Student: The target is sepiapterin reductase from Peronosporaceae.

Target sequence: MEMQPYWELNVTSVMWLNKRFLDVFGATRDELLDLEAVRTDTEQTQLVIVNITSLCGIEPFKTHMMYCTGKAAREMHHRVIATEQAALDKARVLQYSPGPMDTEMQQTIRESPLVDPGLREQFVEMKTRGTLIPPAKSSERGVRLAISGEFESGAHMDYYDLDSSNE

Starting minibinder: GLQVLYPKDPDIAGFVFFVIRSDDDDDDDEDEATIEAAIKAVQYYPENGDSKEFKEALELLNQ

A model of the two together, with the target as the first chain:
């Protein structure tokens, strides 16, 4: 089984897309390396790259070797972008983890014999208790967060991090 | 105004999207329409991206 196509889709393709976005809208490499460059404080355009990530991008899970490493690679890639773009305040990065959503993929996980039994049991319990997240609700939180800008550029933000009023 | 940009390639739609906001005092109603469209457009991005990654990861682990 070849790993290269997996990495090309999950990591390399996103790196190229982000490079093209930043070439058009963000600070270029030449601008970031120019010691005489200064931020244009009157610039009013705000740019946000939203990376759809997961808890698996920052914590390990059994049976998720490729998934965790792929998400982790995108997480670090986006942290580098956030750091570089901060020098000229051109673009910011939201790393949004949508949480366990009530979807067909979530059902596949609950029914798969290939998924770690402990993790599968946790998701079955969430379905039984009705605590899986509706897709539109998670999407709303992510989109509104990206627009409001109430996040640290490059930091991992989880759906549940936005629910502090319901301790 | 407010723009939300999506990858044109459906194979990488689901991994990232982009927001461009210009600070003007312009129409809040137009911004809300764009927000609602974005919420609908990206609500299944996590599933689309994750189902491709998840299936490949499971197959590799069981080889």
């Amino acid at each position: 089984m070849e790993m290269q196509p997996y990495w090309e889709l999950n990591v390399t393709s996103v790196m190229w897309l982000n490079k093209r976005f930043l070439d058009v809208f963000g600070a270029t490499r030449d601008e970031l390396l120019d010691l005489e460059a200064v931020r244009t404080d009157t610039e009013q355009t705000q740019l946000v790259i939203v990376n759809i990530t997961s808890l698996c991008g920052i914590e390990p899970f059994k049976t998720h070797m490729m998934y965790c490493t792929g998400k982790a690679a995108r997480e670090m890639h986006h942290r580098v972008i956030a750091t570089e773009q901060a020098a000229l305040d051109k673009a910011r990065v939201l790393q949004y983890s949508p949480g366990p959503m009530d979807t067909e993929m979530q059902q596949t996980i609950r029914e798969s014999p290939l998924v770690d039994p402990g993790l599968r049991e946790q998701f079955v319990e969430m379905k039984t208790r009705g605590t899986l997240i509706p897709p539109a609700k998670s999407s709303e939180r992510g989109v509104r967060l990206a627009i409001s800008g109430e996040f640290e550029s490059g930091a991992h933000m989880d759906y549940y991090d936005l629910d502090s009023s319901n301790e | 105004g407010l723009q939300v940009l999506y990858p044109k390639d459906p194979d990488i739609a689901g991994f990232v999207f982009f927001v461009i906001r210009s600070d003007d005092d312009d129409d809040d109603d137009e911004d809300e329409a764009t927000i609602e469209a974005a919420i609908k457009a990206v609500q299944y991005y996590p599933e689309n991206g994750d189902s491709k990654e998840f299936k490949e990861a499971l197959e590799l682990l069981n080889q």

Tutor: Every structure and outcome here is a computed prediction, with no measurement of binding behind it.

Student: The first mutant combines F18→V, N62→I and Q63→L in the binder. F18 rests against target L17, F21 and I49, N62 touches target L114, and Q63 has no lasting partner.

Tutor: It ranks far lower than the parent, here the starting design. V18 reaches only F21, I62 still touches L114, and L63 remains free. Valine probably covers too little of that hydrophobic patch, though no substitution is isolated.

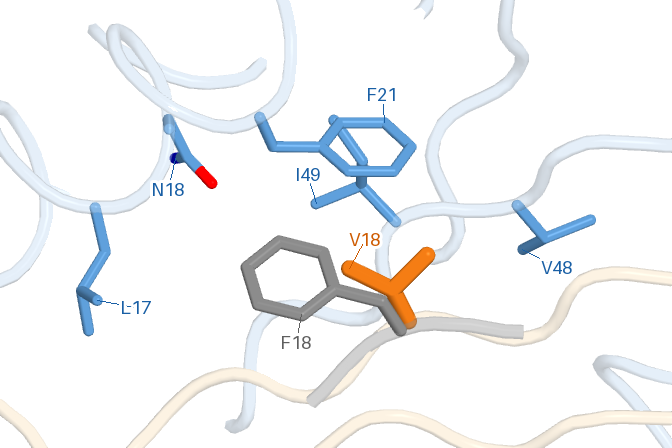
F18→V beside target L17, F21 and I49, with the old side chain gray, the new one orange and target residues blue. The close-ups each come from a single predicted structure, whose polar contacts are dashed; only those that persist from model to model count as bonds in the text.

Student: What about A57→I? This helix alanine touches target M66.

Tutor: The calculation disfavors it. I57 adds target Y6, but binder L61 loses target M65. The branched side chain may crowd the helix against the target.

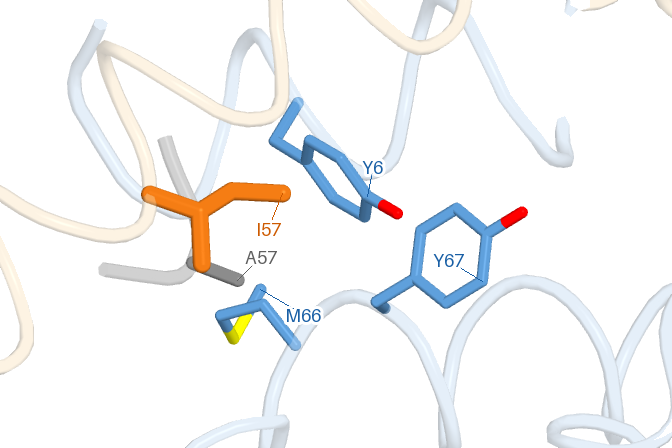
A57→I with target Y6, M66 and Y67.

Student: And F15→E? This loop residue contacts target L9, N10, V14 and R74, and pairs its backbone with I52.

Tutor: That ranks lower. E15 keeps the backbone bond and forms salt bridges with target K71 and R74, but loses L9, N10 and V14. Perhaps the bridges don't repay the cost of partly burying a charge.

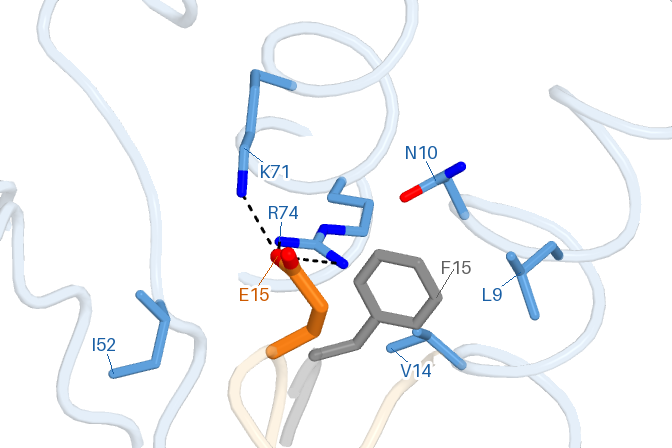
F15→E with target V14, I52, K71 and R74.

Student: What does L58→A do? The leucine lies against target L114 and V115.

Tutor: The mutant is disfavored. A58 has no steady partner, presumably because a methyl group cannot reach that hydrophobic loop.

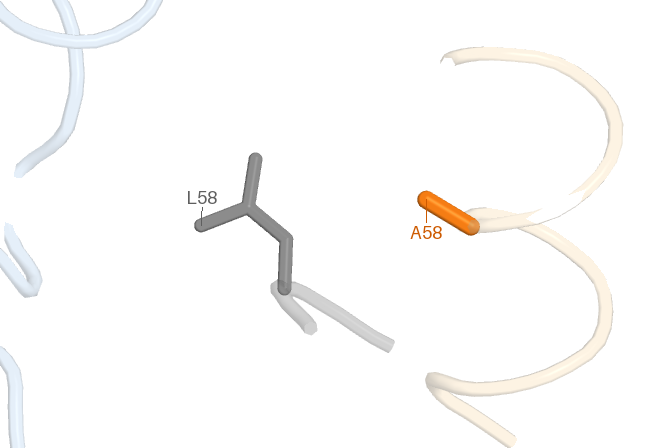
L58→A, with the old binder overlaid on the new pose and no target residue near enough to draw.

Student: And L58→S, at the same contact with target L114 and V115?

Tutor: It also ranks lower, and serine likewise makes no lasting contact. Both results suggest this position needs a sizeable nonpolar side chain.

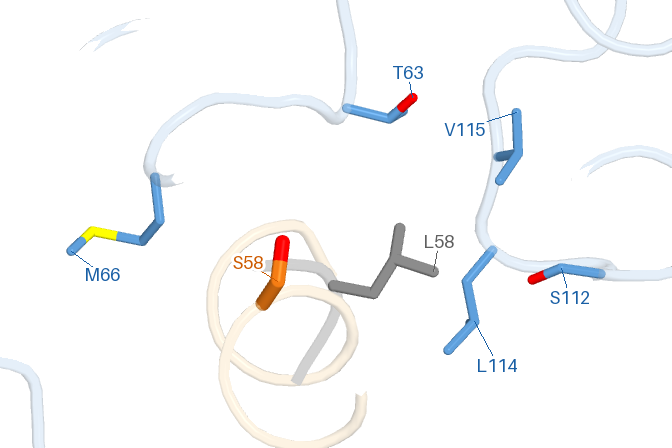
L58→S with target L114 and V115.

Student: How about P46→F? This proline sits in the helix, touching target I52, P98 and M101.

Tutor: The calculation favors it, so it becomes the parent. F46 keeps those partners and adds target S138 and S139, while binder V42 gains target S139 and V143. A larger hydrophobic group probably fills the pocket better, and removing proline may also ease the helix.

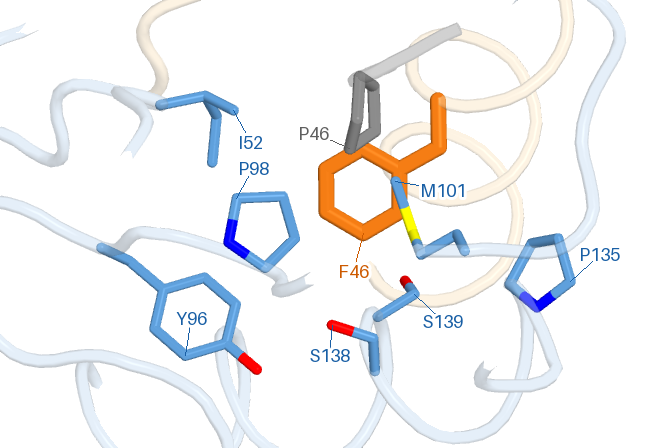
P46→F with target I52, P98, M101, S138 and S139.

Student: Now F17→Y. F17 pairs its backbone with target V50 and contacts V50, V143 and A146.

Tutor: The ranking is about the same, so F17 stays. Tyrosine keeps V50 and trades V143 and A146 for I52. The backbone bond, available to either residue, may matter more than the hydroxyl.

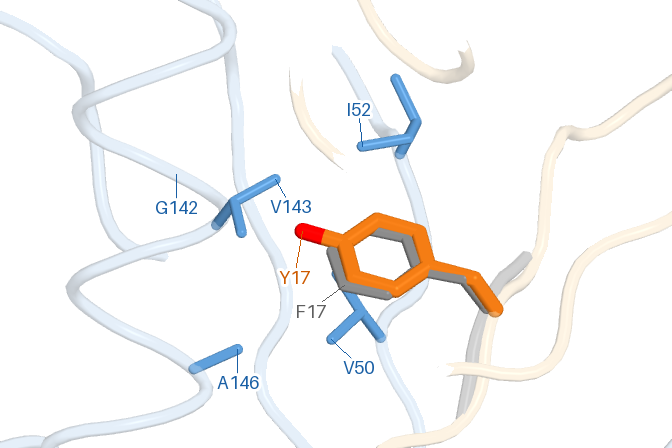
F17→Y with target V50, I52, V143 and A146.

Student: Take F18→W, S51→A and N62→D together. F18 covers target L17, F21 and I49. S51 touches target E104 and M105, hydrogen bonding to the M105 backbone, and N62 bonds to the backbone of target T63.

Tutor: This is level with the parent, which stays. W18 keeps the patch and adds a hydrogen bond to target N18. A51 and D62 lose their hydrogen bonds, with D62 moving to target L114. A large aromatic seems acceptable at 18, although gains and losses could be cancelling.

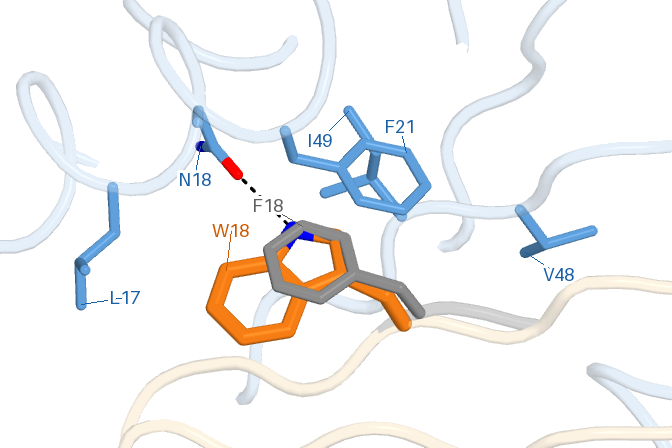
F18→W with target L17, N18, F21 and I49.

Student: What of F15→Q, R21→E and F54→Y? F15 and R21 pair backbones with target I52 and Q46 respectively. F54 lies among target H64, Y67, M105, T108 and I109.

Tutor: There is no clear change, and none is kept. Y54 retains its neighbors and hydrogen bonds to H64. Q15 bonds to target N18 and H78, and E21 touches T45. The binder strand appears to slide, with its G14 and V16 now pairing with target I52 and V50, which makes individual effects hard to separate.

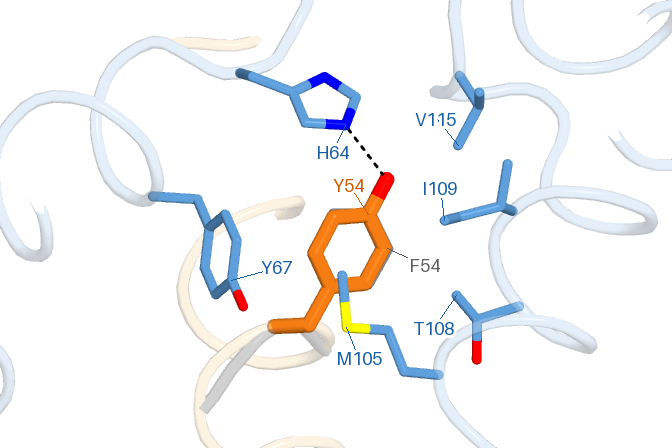
F54→Y with target H64, Y67, M105, T108 and I109.

Student: Suppose F15→Q comes with S51→T and L61→Y. F15 holds target I52, S51 touches target E104 and M105, and L61 meets target M3, M65 and M66.

Tutor: This mutant ranks higher, and all three substitutions pass into the new parent. Q15 keeps the I52 backbone pairing and hydrogen bonds to target R74. T51 preserves the bond to the M105 backbone, and Y61 keeps the same methionines. A neutral amide may suit R74, and an aromatic ring the flexible methionines, but none earns the credit alone.

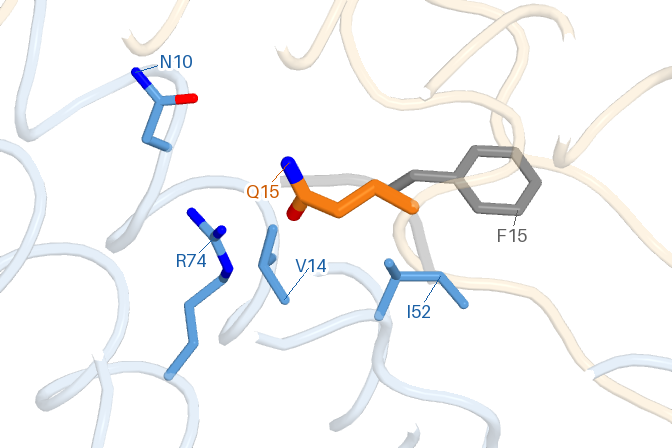
F15→Q with target I52 and R74.

Student: What happens with F46→I? The ring now contacts target I52, P98, M101, P135, S138 and S139.

Tutor: It ranks about the same, so F46 remains. Isoleucine keeps only P98 and M101. The ring's wider reach therefore looks dispensable, and the earlier gain may owe much to replacing proline.

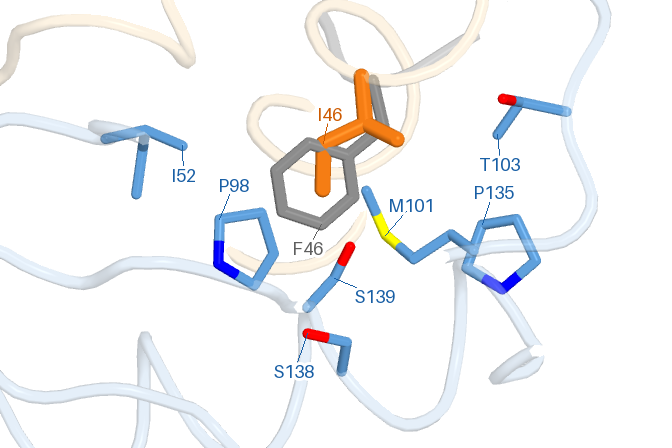
F46→I with target I52, P98, M101 and P135.

Student: And E56→Y, where the glutamate touches target Y6?

Tutor: The calculation is indifferent, and E56 stays. Tyrosine keeps Y6, adds target M1 and hydrogen bonds to the E2 backbone. Contacts with a possibly mobile chain end may be worth little.

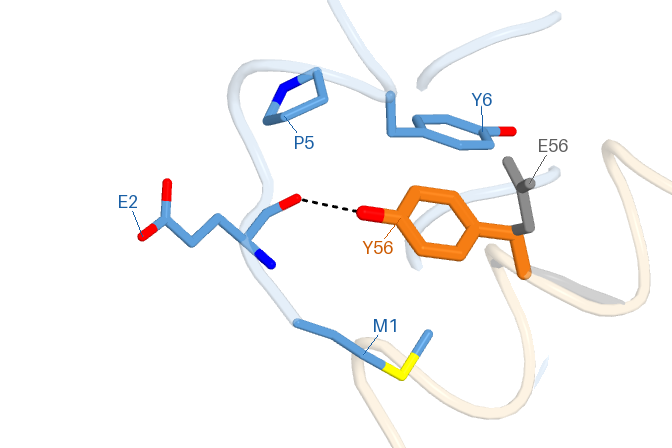
E56→Y with target M1, E2 and Y6.

Student: How does K55→S fare? The lysine touches target T108 and forms a salt bridge with E104.

Tutor: It ties with the parent and is not kept. Serine loses the bridge and only grazes T108, while the binder strand slides again. The bridge probably contributes little, as is common for surface charge pairs.

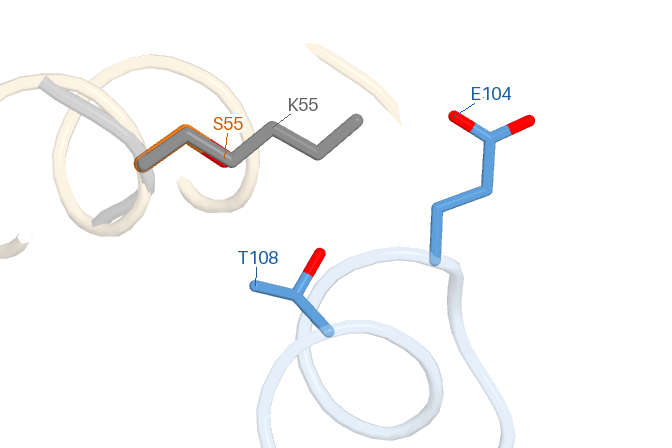
K55→S with target E104 and T108.

Student: Consider I12→L, V16→L and F17→Y. I12 touches target L9, V16 touches target V14, and F17 pairs with target V50.

Tutor: The ranking hardly moves, so the parent stands. L12 adds target L17, and L16 takes over the V50 pairing. Y17 turns to target L17, F21 and I49 and hydrogen bonds to N18, while binder F18 loses F21. One aromatic apparently stands in for another on that patch.

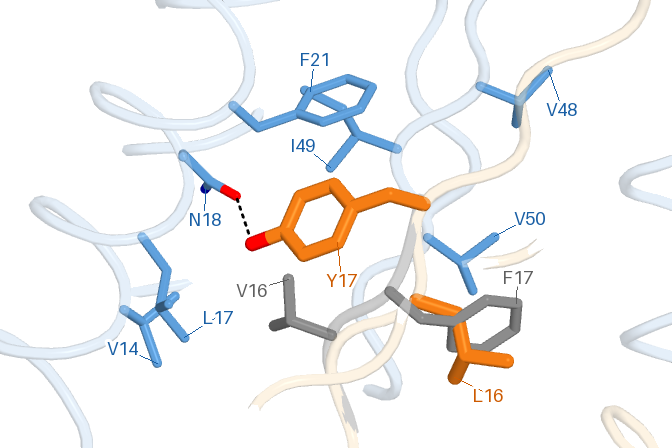
F17→Y and V16→L with target L17, N18, F21, I49 and V50.

Student: What about F46→M, in the pocket of target I52, P98, M101, P135, S138 and S139?

Tutor: It is neither favored nor disfavored, and F46 is retained. Methionine contacts target Y96, P98, M101 and S139. Phenylalanine, isoleucine and methionine all touch P98 and M101, suggesting that hydrophobic character matters more here than exact shape.

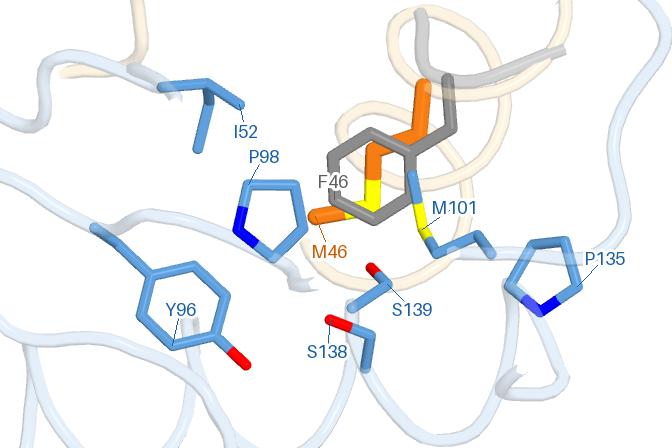
F46→M with target Y96, P98, M101 and S139.

Student: Then there are R21→E, E32→A and E47→N. R21 pairs with target Q46, E32 forms a salt bridge with target R144, and E47 touches target P135.

Tutor: The result is comparable to the parent, which stays. E21 shifts to target T45, A32 loses its partner, and N47 merely brushes target T103 and P135. These charged residues seem replaceable, unless their effects offset one another.

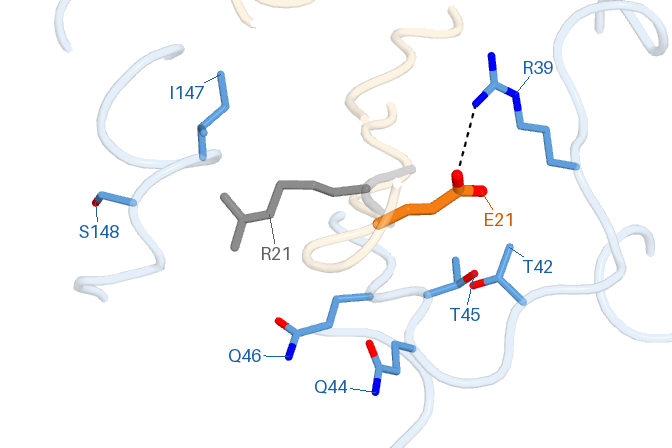
R21→E with target T45 and Q46.

Student: Which design comes out best overall?

Tutor: The one carrying P46→F, F15→Q, S51→T and L61→Y. It ranks far higher than the start, and its interface is predicted with confidence.

Final sequence: GLQVLYPKDPDIAGQVFFVIRSDDDDDDDEDEATIEAAIKAVQYYFENGDTKEFKEALELYNQ

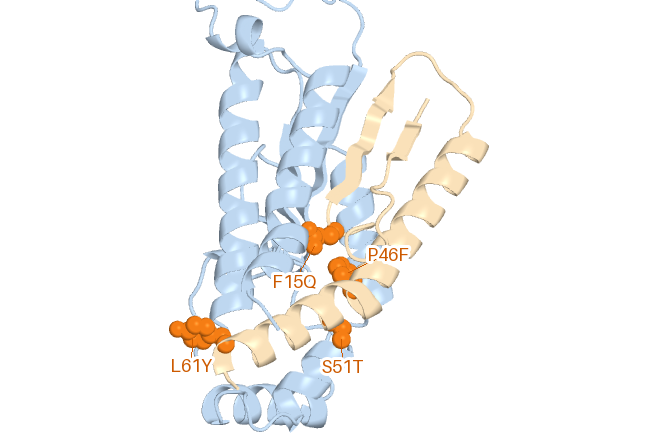
The final complex, with the target pale blue, the binder pale orange and side chains that differ from the start as orange spheres.

Student: So what does this target want from a binder?

Tutor: The predictions favor a strand that pairs with target Q46, V48, V50 and I52, plus a long helix presenting hydrophobic side chains. On the strand, they favor a large aromatic over target L17, F21 and I49, supplied by binder F18. Just before the strand, neutral glutamine at binder 15 is compatible with target R74.

Along the helix, they favor phenylalanine at 46 against target P98 and M101, with isoleucine or methionine apparently as suitable. They also favor small alanine at 57 by target M66, and leucine at 58 against target L114 and V115. The best design adds an aromatic at 54 beside target H64 and M105, threonine at 51 bonding to the M105 backbone, and tyrosine at 61 among target methionines, though their separate contributions are unknown.

The calculation disfavors proline at 46, isoleucine at 57, alanine or serine at 58, glutamate at 15 and probably valine at 18. Extra contacts at the target's N-terminus bring no predicted gain, and the salt bridges to target E104 and R144 appear optional.